# An antibody Fv against a bacterial DUF86 domain-containing protein

The starting design was an antibody Fv that sat on its target, a bacterial DUF86 domain-containing protein, mainly through CDR-H2, with some support from CDR-H1.

Target sequence: MPRNEDAIRLRHMLEAARAARGYVGSKTREDFFKDNQCRDAVVRCIEVIGEAASRLSQECQTEFPQIPWKNIISMRNRLIHAYYDINIDTVWSTVTEDLPPLITELEKIL

Starting design: VH: EVQLLESGGGLVQPGGSLRLSCAASGFTRSILSSSWVRQAPGKGLEWVSAILESAGFIYYADSVKGRFTISRDNSKNTLYLQMNSLRAEDTAVYYCAKKVDRIYYWGQGTLVTVSS VL: DIQMTQSPSSLSASVGDRVTITCRASQSIGTKLNWYQQKPGKAPKLLIYAASSLQSGVPSRFSGSGSGTDFTLTISSLQPEDFATYYCQQSASYPIMTFGQGTKVEIK

A model of the two together, with the target as the first chain:
């Protein structure tokens, strides 16, 4: 059982991941590439996920090693190009490939 | 040209270990996941393990959990399967499969035989 | 866990026959079902994805149908190169790949 502080952070991650998935909905990749508002909302959710994960105790991260914590914490950093521009392809792959398994694992914990 | 080449198969006694490798080349688009699928002689396909390439989530079939370890070395474009505590029922051809978009690319397999 | 059951396990057919293979999932998987062909000593080859979509380069005599729990692969006129084993595979729990037991199509 996670401690109360860690449980709060895990719930924030889960809620943000679900929100990001909801914003994408049934959009195709082409739809997503044209929708600046959706992309910005998804990026914000990814920032919330990374920040909440970074505040988890080392004990919590060690207890749930099936989550690749280093990659989850750095998720936002992978979205930014060297010139601080958003990589739309990486946002798309993060929300479509990384968030579903993250949600699944968080649901098992909580 | 996309190519996957498995290696490391062979004959091993029960309780022994082997490490399988899958060298990848020719991929021009991002690999979404990498998987091991096995097929016992005369039997069907059985999924063994997978790694999601972006975040690194790892999955195992119940039959191998705790005994097999999937890993990768992205600098060498190589996927690994460390197989420990091998049993006779692990005897199979082991395929490497990698997903790009909706397509799995498959290697030709490497045979693992576990017998006395 | 999602279980996939194929029927029949084997069948004998002649060139030109219509062949039907069925696959049942233990729970709804929507249209997240693939069909593969495998010849002896070779890796599986994708035929149909998303239950009914024909993969590029696959002859039009192959077709897939179904959704939810019941799925069908049809070969409208069997050709000599179609004698092989066919597998359904669910992708609803991707990256987990659950295969049916296979259907061996043999020459009569």
């Amino acid at each position: 059982m996670p401690r109360n502080e860690d449980a709060i952070r895990l719930r924030h991650m889960l809620e943000a991941a679900r929100a990001a998935r909801g914003y994408v909905g049934s959009k195709t990749r082409e739809d997503f590439f044209k929708d600046n508002q959706c992309r910005d909302a998804v990026v914000r959710c990814i920032e919330v996920i990374g920040e909440a994960a970074s505040r988890l105790s080392q004990e919590c991260q060690t207890e749930f090693p099936q989550i690749p914590w280093k990659n989850i914490i750095s998720m936002r950093n992978r979205l930014i190009h060297a010139y601080y521009d958003i990589n739309i392809d990486t946002v798309w792959s993060t929300v479509t490939e990384d968030l579903p398994p993250l949600i699944t694992e968080l649901e098992k914990i909580l | 040209e996309v190519q996957l080449l498995e290696s490391g198969g062979g004959l091993v006694q029960p309780g022994g270990s082997l490490r399988l490798s899958c060298a990848a080349s020719g991929f021009t688009r991002s690999i979404l996941s990498s998987s091991w699928v096995r097929q016992a002689p005369g039997k069907g396909l059985e999924w063994v393990s997978a790694i999601l390439e972006s975040a690194g989530f790892i999955y195992y079939a119940d039959s191998v959990k705790g005994r097999f370890t999937i890993s990768r070395d992205n600098s060498k474009n190589t996927l690994y399967l460390q197989m420990n505590s091998l049993r006779a029922e692990d005897t199979a051809v082991y395929y490497c499969a990698k997903k790009v978009d909706r397509i799995y690319y498959w290697g030709q397999g490497t045979l693992v035989t576990v017998s006395s | 866990d999602i279980q996939m059951t194929q029927s029949p396990s084997s069948l004998s057919a002649s060139v030109g026959d219509r062949v039907t293979i069925t696959c049942r999932a233990s729970q709804s998987i929507g249209t997240k079902l693939n069909w593969y062909q495998q010849k002896p000593g070779k890796a599986p080859k994708l035929l149909i994805y998303a239950a009914s979509s024909l993969q590029s380069g696959v002859p039009s005599r192959f077709s897939g149908s179904g959704s939810g729990t019941d799925f069908t692969l049809t070969i409208s006129s069997l050709q000599p190169e179609d004698f092989a084993t066919y597998y359904c595979q669910q992708s609803a729990s991707y990256p987990i790949m659950t295969f049916g037991q296979g259907t061996k199509v043999e020459i009569k």

Residues are numbered sequentially along each chain, and those of the binder are marked VH or VL. In CDR-H2, VH S54 hydrogen-bonded to target D98, while VH A55 lay against D98 and made backbone hydrogen bonds with it and with target N71. VH F57 covered a nonpolar patch formed by target loop residues I67 and P68 and helical residues I72, P101 and L102. VH L52 also rested on P101, and VH L32, in CDR-H1, lay against target E97.

All structures and effects on binding described here came from computation, not experiment. Each variant was built on the running best and compared with it.

## The heavy-chain loops and the helix around target D98

According to the model, VH L32I likely enhanced binding. Leucine at this CDR-H1 position had packed against target E97, whereas isoleucine only grazed it, so the contacts did not explain the gain. Isoleucine branches closer to the backbone and may have suited the loop's conformation better. The mutation was carried forward.

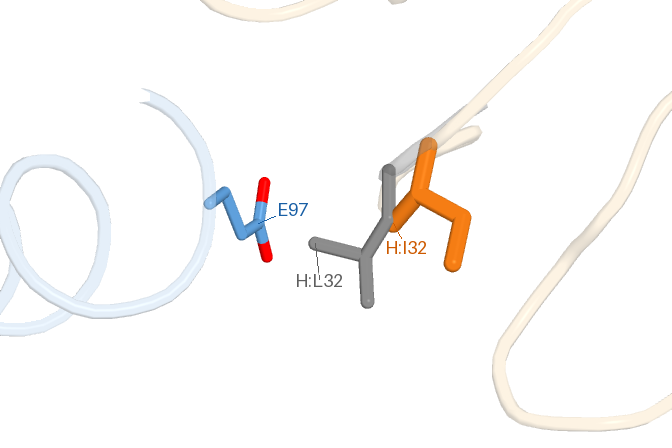
VH L32I beside target E97, with the old side chain in gray, the new one in orange and target residues in blue. These views use one predicted model apiece and draw its polar contacts as dashes; the text follows the consensus of the predictions, so the two can differ.

VH A55N lowered the predicted affinity sharply. Alanine had fitted against target D98, with backbone hydrogen bonds to N71 and D98, but the asparagine variant could not be placed on the target with confidence. A polar amide may have been costly to bury here without suitable partners. Alanine was retained.

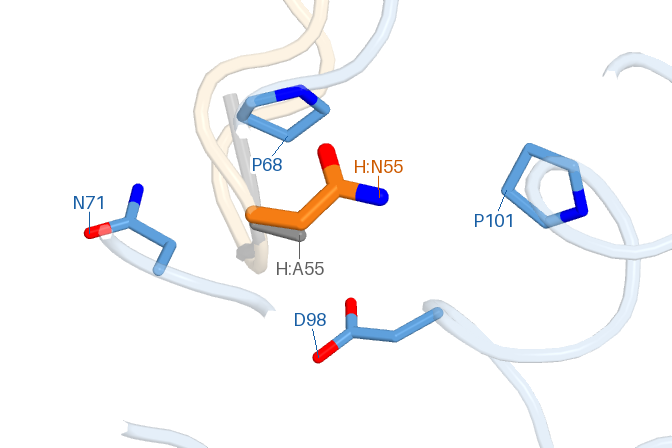
VH A55N, laid onto the earlier design's pose, with target P68, N71, D98 and P101.

With VH Y59H, modelled binding worsened greatly. This CDR-H2 tyrosine had made only glancing contact with target P101 and E105, and histidine left no reliable binding arrangement. Such light contacts did not account for so large a loss, although the tyrosine might have supported the loop itself.

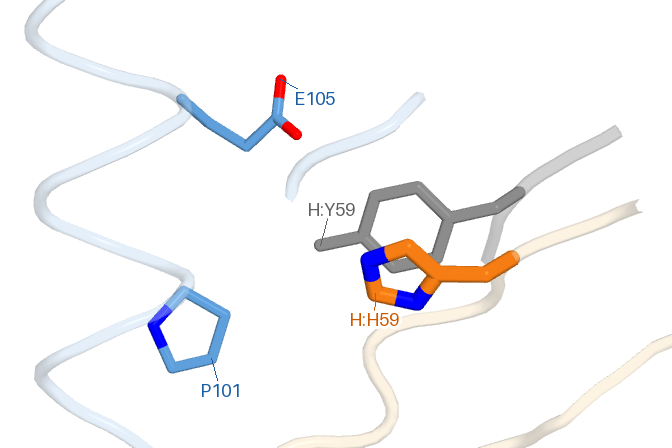
VH Y59H near target P101 and E105.

The predicted consequence of VH L52V was much weaker binding. Leucine had rested on the ring of target P101, and with valine the position of the Fv became uncertain. Valine is both shorter and branched at the β-carbon, and either difference could have disturbed the fit of CDR-H2.

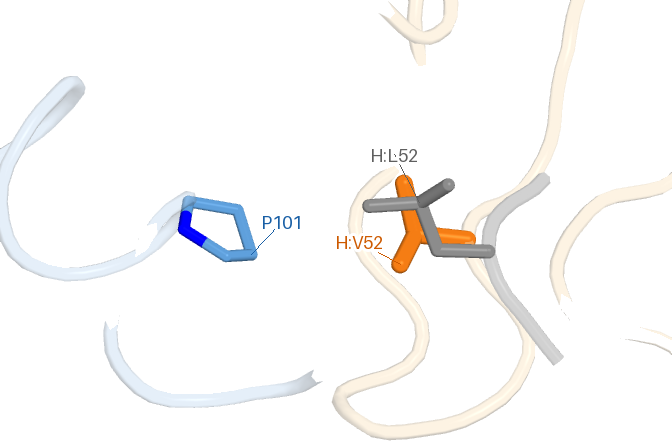
VH L52V, laid onto the earlier design's pose, with target P101.

VH S54A gave what was likely a far poorer binder than the running best. It removed the hydroxyl from a residue that had hydrogen-bonded to target D98, and no dependable complex emerged. In this design, the bond to the carboxylate may have been needed to hold the loop in place.

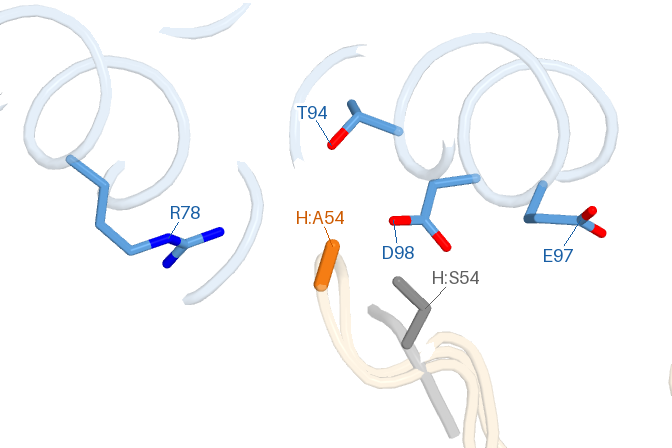
VH S54A among target R78, T94, E97 and D98.

The model indicated that VH L52I greatly diminished binding. Leucine's packing on target P101 again gave way to an uncertain placement. Isoleucine is as large and as hydrophobic as leucine but shares valine's β-branch, which suggested that shape mattered more than volume at this position. Leucine stayed.

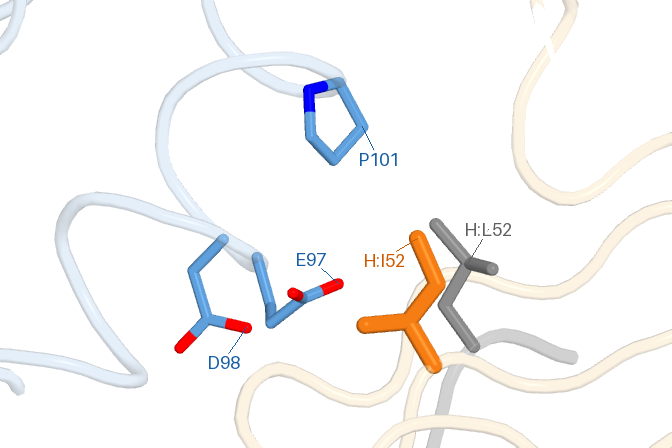
VH L52I beside target E97, D98 and P101.

VH F57Y brought a steep drop in expected affinity. In the running best, phenylalanine contacted target I67, P68, I72, P101, L102 and E105, whereas the tyrosine variant had no well-defined position on the target. The only addition was a hydroxyl, which plausibly met crowding or lacked a partner in this mostly nonpolar patch.

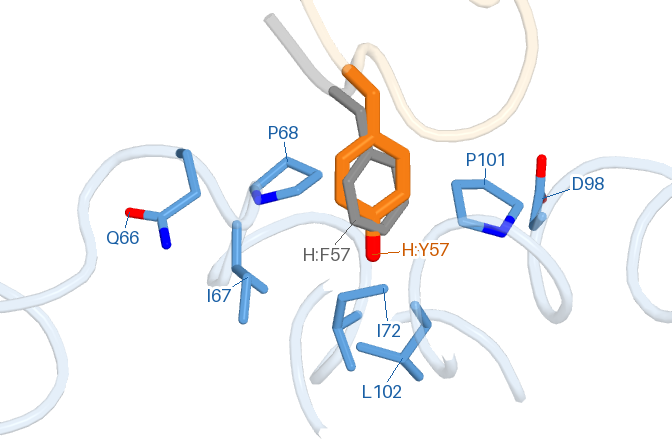
VH F57Y with target residues including I67, P68, I72, P101 and L102.

With VH A55F, predicted binding improved greatly. The backbone hydrogen bonds to target N71 and D98 persisted, and where alanine had packed only on D98, the ring also reached I72, M75, T94, L99 and L102. Burying an aromatic side chain in this largely hydrophobic pocket was the probable source of the gain.

The Fv also shifted on the target. VH I32 came to rest on target S93, and VH R29 formed a salt bridge with target D89, although it also approached the like-charged target R29. In exchange, VH L52 left P101, VH S54 lost its hydrogen bond to D98, and VH F57 left I67. The design carrying VH L32I/A55F became the running best.

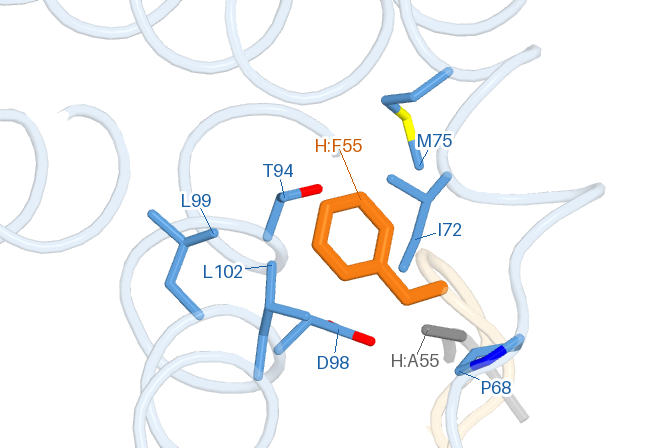
VH A55F with target residues including I72, M75, T94, D98, L99 and L102.

## CDR-H1, CDR-L3 and the polar surface from target N87 to E97

The computed result of VH S30Q was essentially preserved binding. This CDR-H1 serine had only brushed target N87, D89 and T90. The longer glutamine hydrogen-bonded to T90, while VH F55 lost contact with target L102. The two changes may have offset each other, or a bond in such polar surroundings may have offered little over one to water. The mutation was not adopted.

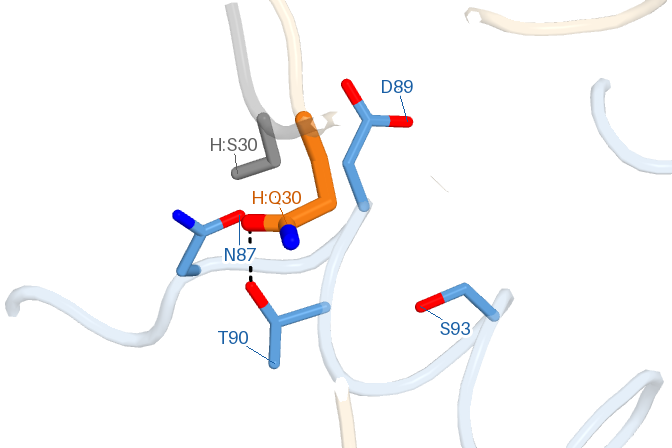
VH S30Q near target N87, D89, T90 and S93.

VL Y94N yielded what was likely a better binder than the running best. Tyrosine at this CDR-L3 position had leaned on target E97, whereas asparagine hydrogen-bonded to it. A small amide donor probably suited the carboxylate better than a bulky ring did. Heavy-chain adjustments may also have contributed: VH S30 settled against target D89 and VH L52 against E97, while VH S54 stopped packing on D98. The mutation joined VH L32I/A55F in the running best.

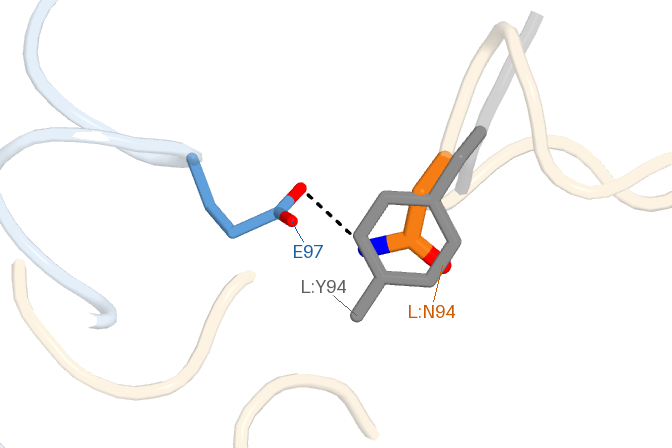
VL Y94N beside target E97.

## CDR-H2 and the surface between target P68, M75 and L102

By the model's account, VH F55D severely diminished binding. Phenylalanine's contacts with target N71, I72, M75, T94, D98, L99 and L102 all disappeared. The Fv docked differently, with the aspartate lying against target R21 and forming a salt bridge to it. A carboxylate was presumably unwelcome in a hydrophobic pocket bordered by D98, and the new ion pair did not compensate.

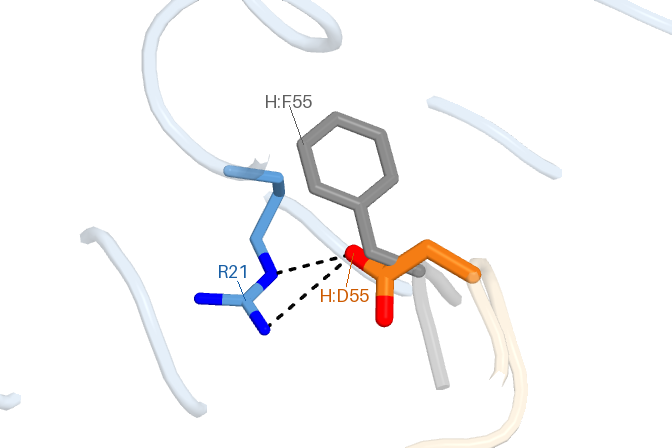
VH F55D with target R21, the old binder laid onto the new pose.

VH S54A, now made in the design carrying VH L32I/A55F and VL Y94N, left the predicted affinity about unchanged. Serine had by then come to pack on and hydrogen-bond to target T94, with a backbone hydrogen bond to target R78. Alanine kept only the packing. The same mutation had been very costly earlier, so the serine seemed to have become dispensable once it no longer bonded to D98 and VH F55 anchored the loop. With nothing gained, serine was kept.

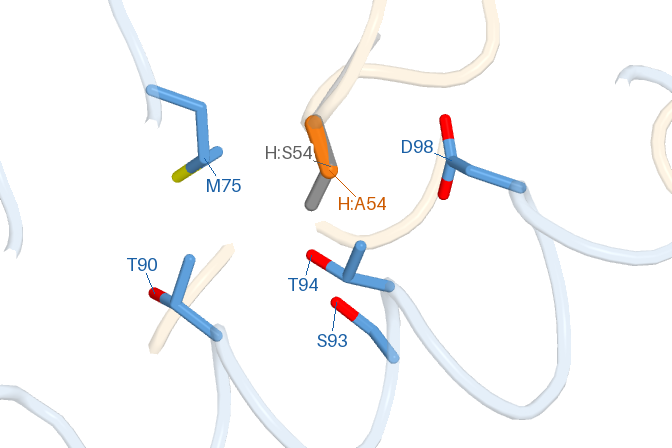
VH S54A among target M75, T90, S93, T94 and D98.

With VH F55R, modelled binding deteriorated markedly. The ring's extensive packing and the backbone bonds to target N71 and D98 gave way to a complex that could not be confidently defined. Arginine might have paired with D98, but its charged tip was probably ill suited to the pocket lined by target I72, M75, L99 and L102. Asparagine, aspartate and arginine thus all pointed to a site that favored nonpolar side chains.

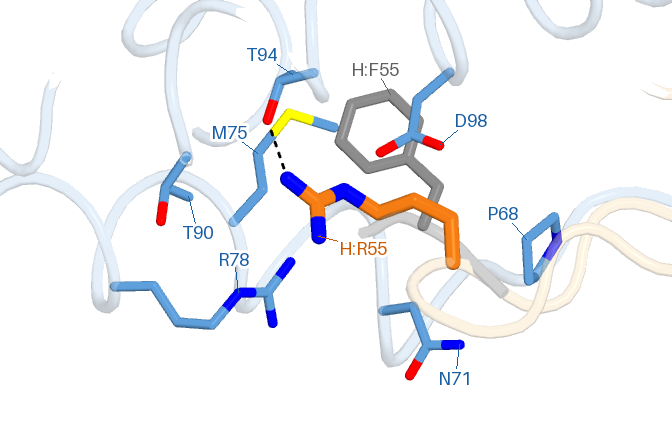
VH F55R with target residues including N71, M75, R78, T94 and D98.

The expected effect of VH F57I was greatly weakened binding. Phenylalanine had spanned target P68, P101 and L102, while isoleucine touched the two prolines but not L102. Hydrophobicity alone was apparently insufficient, and the reach and flat face of the ring, which packs well against proline, seemed to matter.

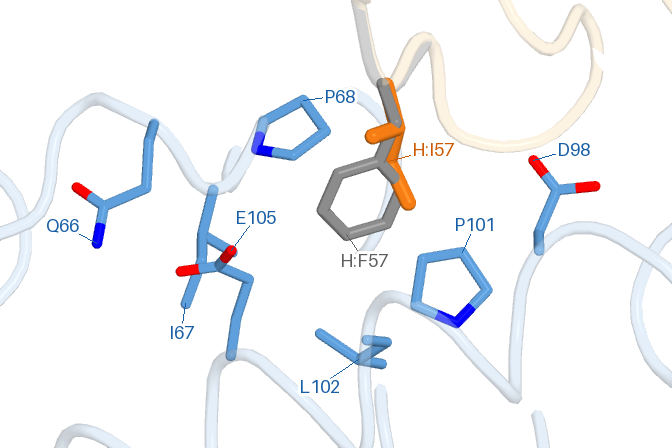
VH F57I with target residues including P68, P101 and L102.

VH S54L produced what was likely a poorer binder than the running best. Leucine retained the backbone hydrogen bond to target R78 and extended the packing from T94 to M75, T90 and S93, but lost the hydrogen bond to T94. Meanwhile, VH S30 came away from target D89 and VH L52 from D98. Because alanine had given up the T94 bond at no evident cost, the likelier cause was bulk that displaced other parts of the interface.

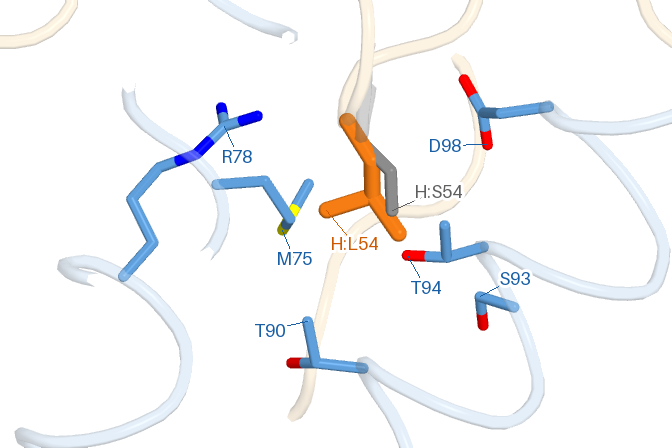
VH S54L among target M75, R78, T90, S93, T94 and D98.

The model suggested that VH F57S strongly reduced binding. In place of phenylalanine's packing on target P68, P101 and L102, serine made only marginal contact with P68, presumably leaving the nonpolar patch uncovered. Together with the tyrosine and isoleucine variants, this implied a preference for an aromatic ring without a polar tip.

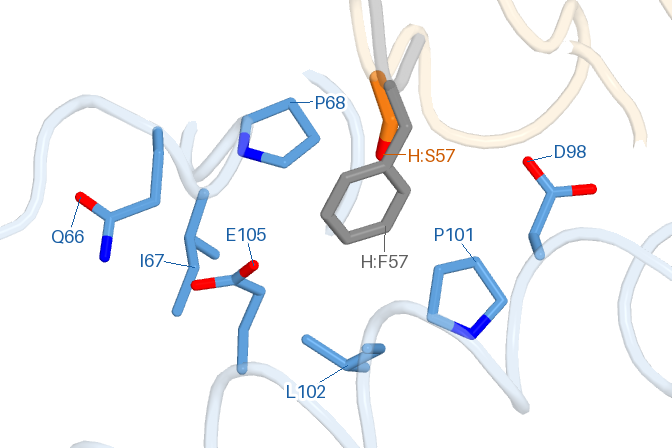
VH F57S with target residues including P68, P101 and L102.

## The resulting complex and the target's preferences

The best design overall carried VH L32I/A55F and VL Y94N. It was predicted to bind far better than the starting design, and its interface was modelled with confidence.

Final design: VH: EVQLLESGGGLVQPGGSLRLSCAASGFTRSIISSSWVRQAPGKGLEWVSAILESFGFIYYADSVKGRFTISRDNSKNTLYLQMNSLRAEDTAVYYCAKKVDRIYYWGQGTLVTVSS VL: DIQMTQSPSSLSASVGDRVTITCRASQSIGTKLNWYQQKPGKAPKLLIYAASSLQSGVPSRFSGSGSGTDFTLTISSLQPEDFATYYCQQSASNPIMTFGQGTKVEIK

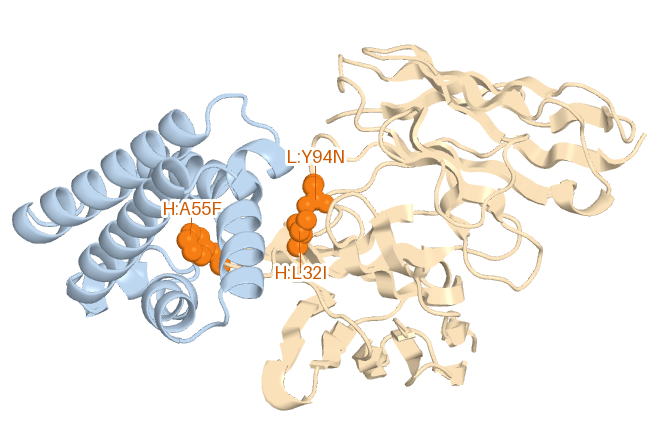
The whole final complex, with the target in pale blue, the binder in pale orange and the side chains that differ from the start as orange spheres.

The predictions favored an interface centered on two CDR-H2 phenylalanines. VH F55 filled the pocket formed by target I72, M75, T94, D98, L99 and L102, with backbone hydrogen bonds to N71 and D98, and VH F57 covered target P68, P101 and L102. Beside them, VH 54 was best kept small, and alanine matched serine only in the later design. Leucine at VH 52 and tyrosine at VH 59 were preferred to their replacements, though both were tested only before the Fv shifted.

Around this core, the predictions favored isoleucine at VH 32, against target S93 and E97, and a small hydrogen-bond donor, asparagine, at VL 94 facing E97. VH 30 accepted serine or glutamine near target T90. VH R29 paired with target D89, but its contribution was never tested separately.

The changes to avoid, on these predictions, were polar or charged side chains at VH 55, a smaller or hydroxyl-bearing residue at VH 57, β-branching at VH 52, histidine at VH 59 and added bulk at VH 54.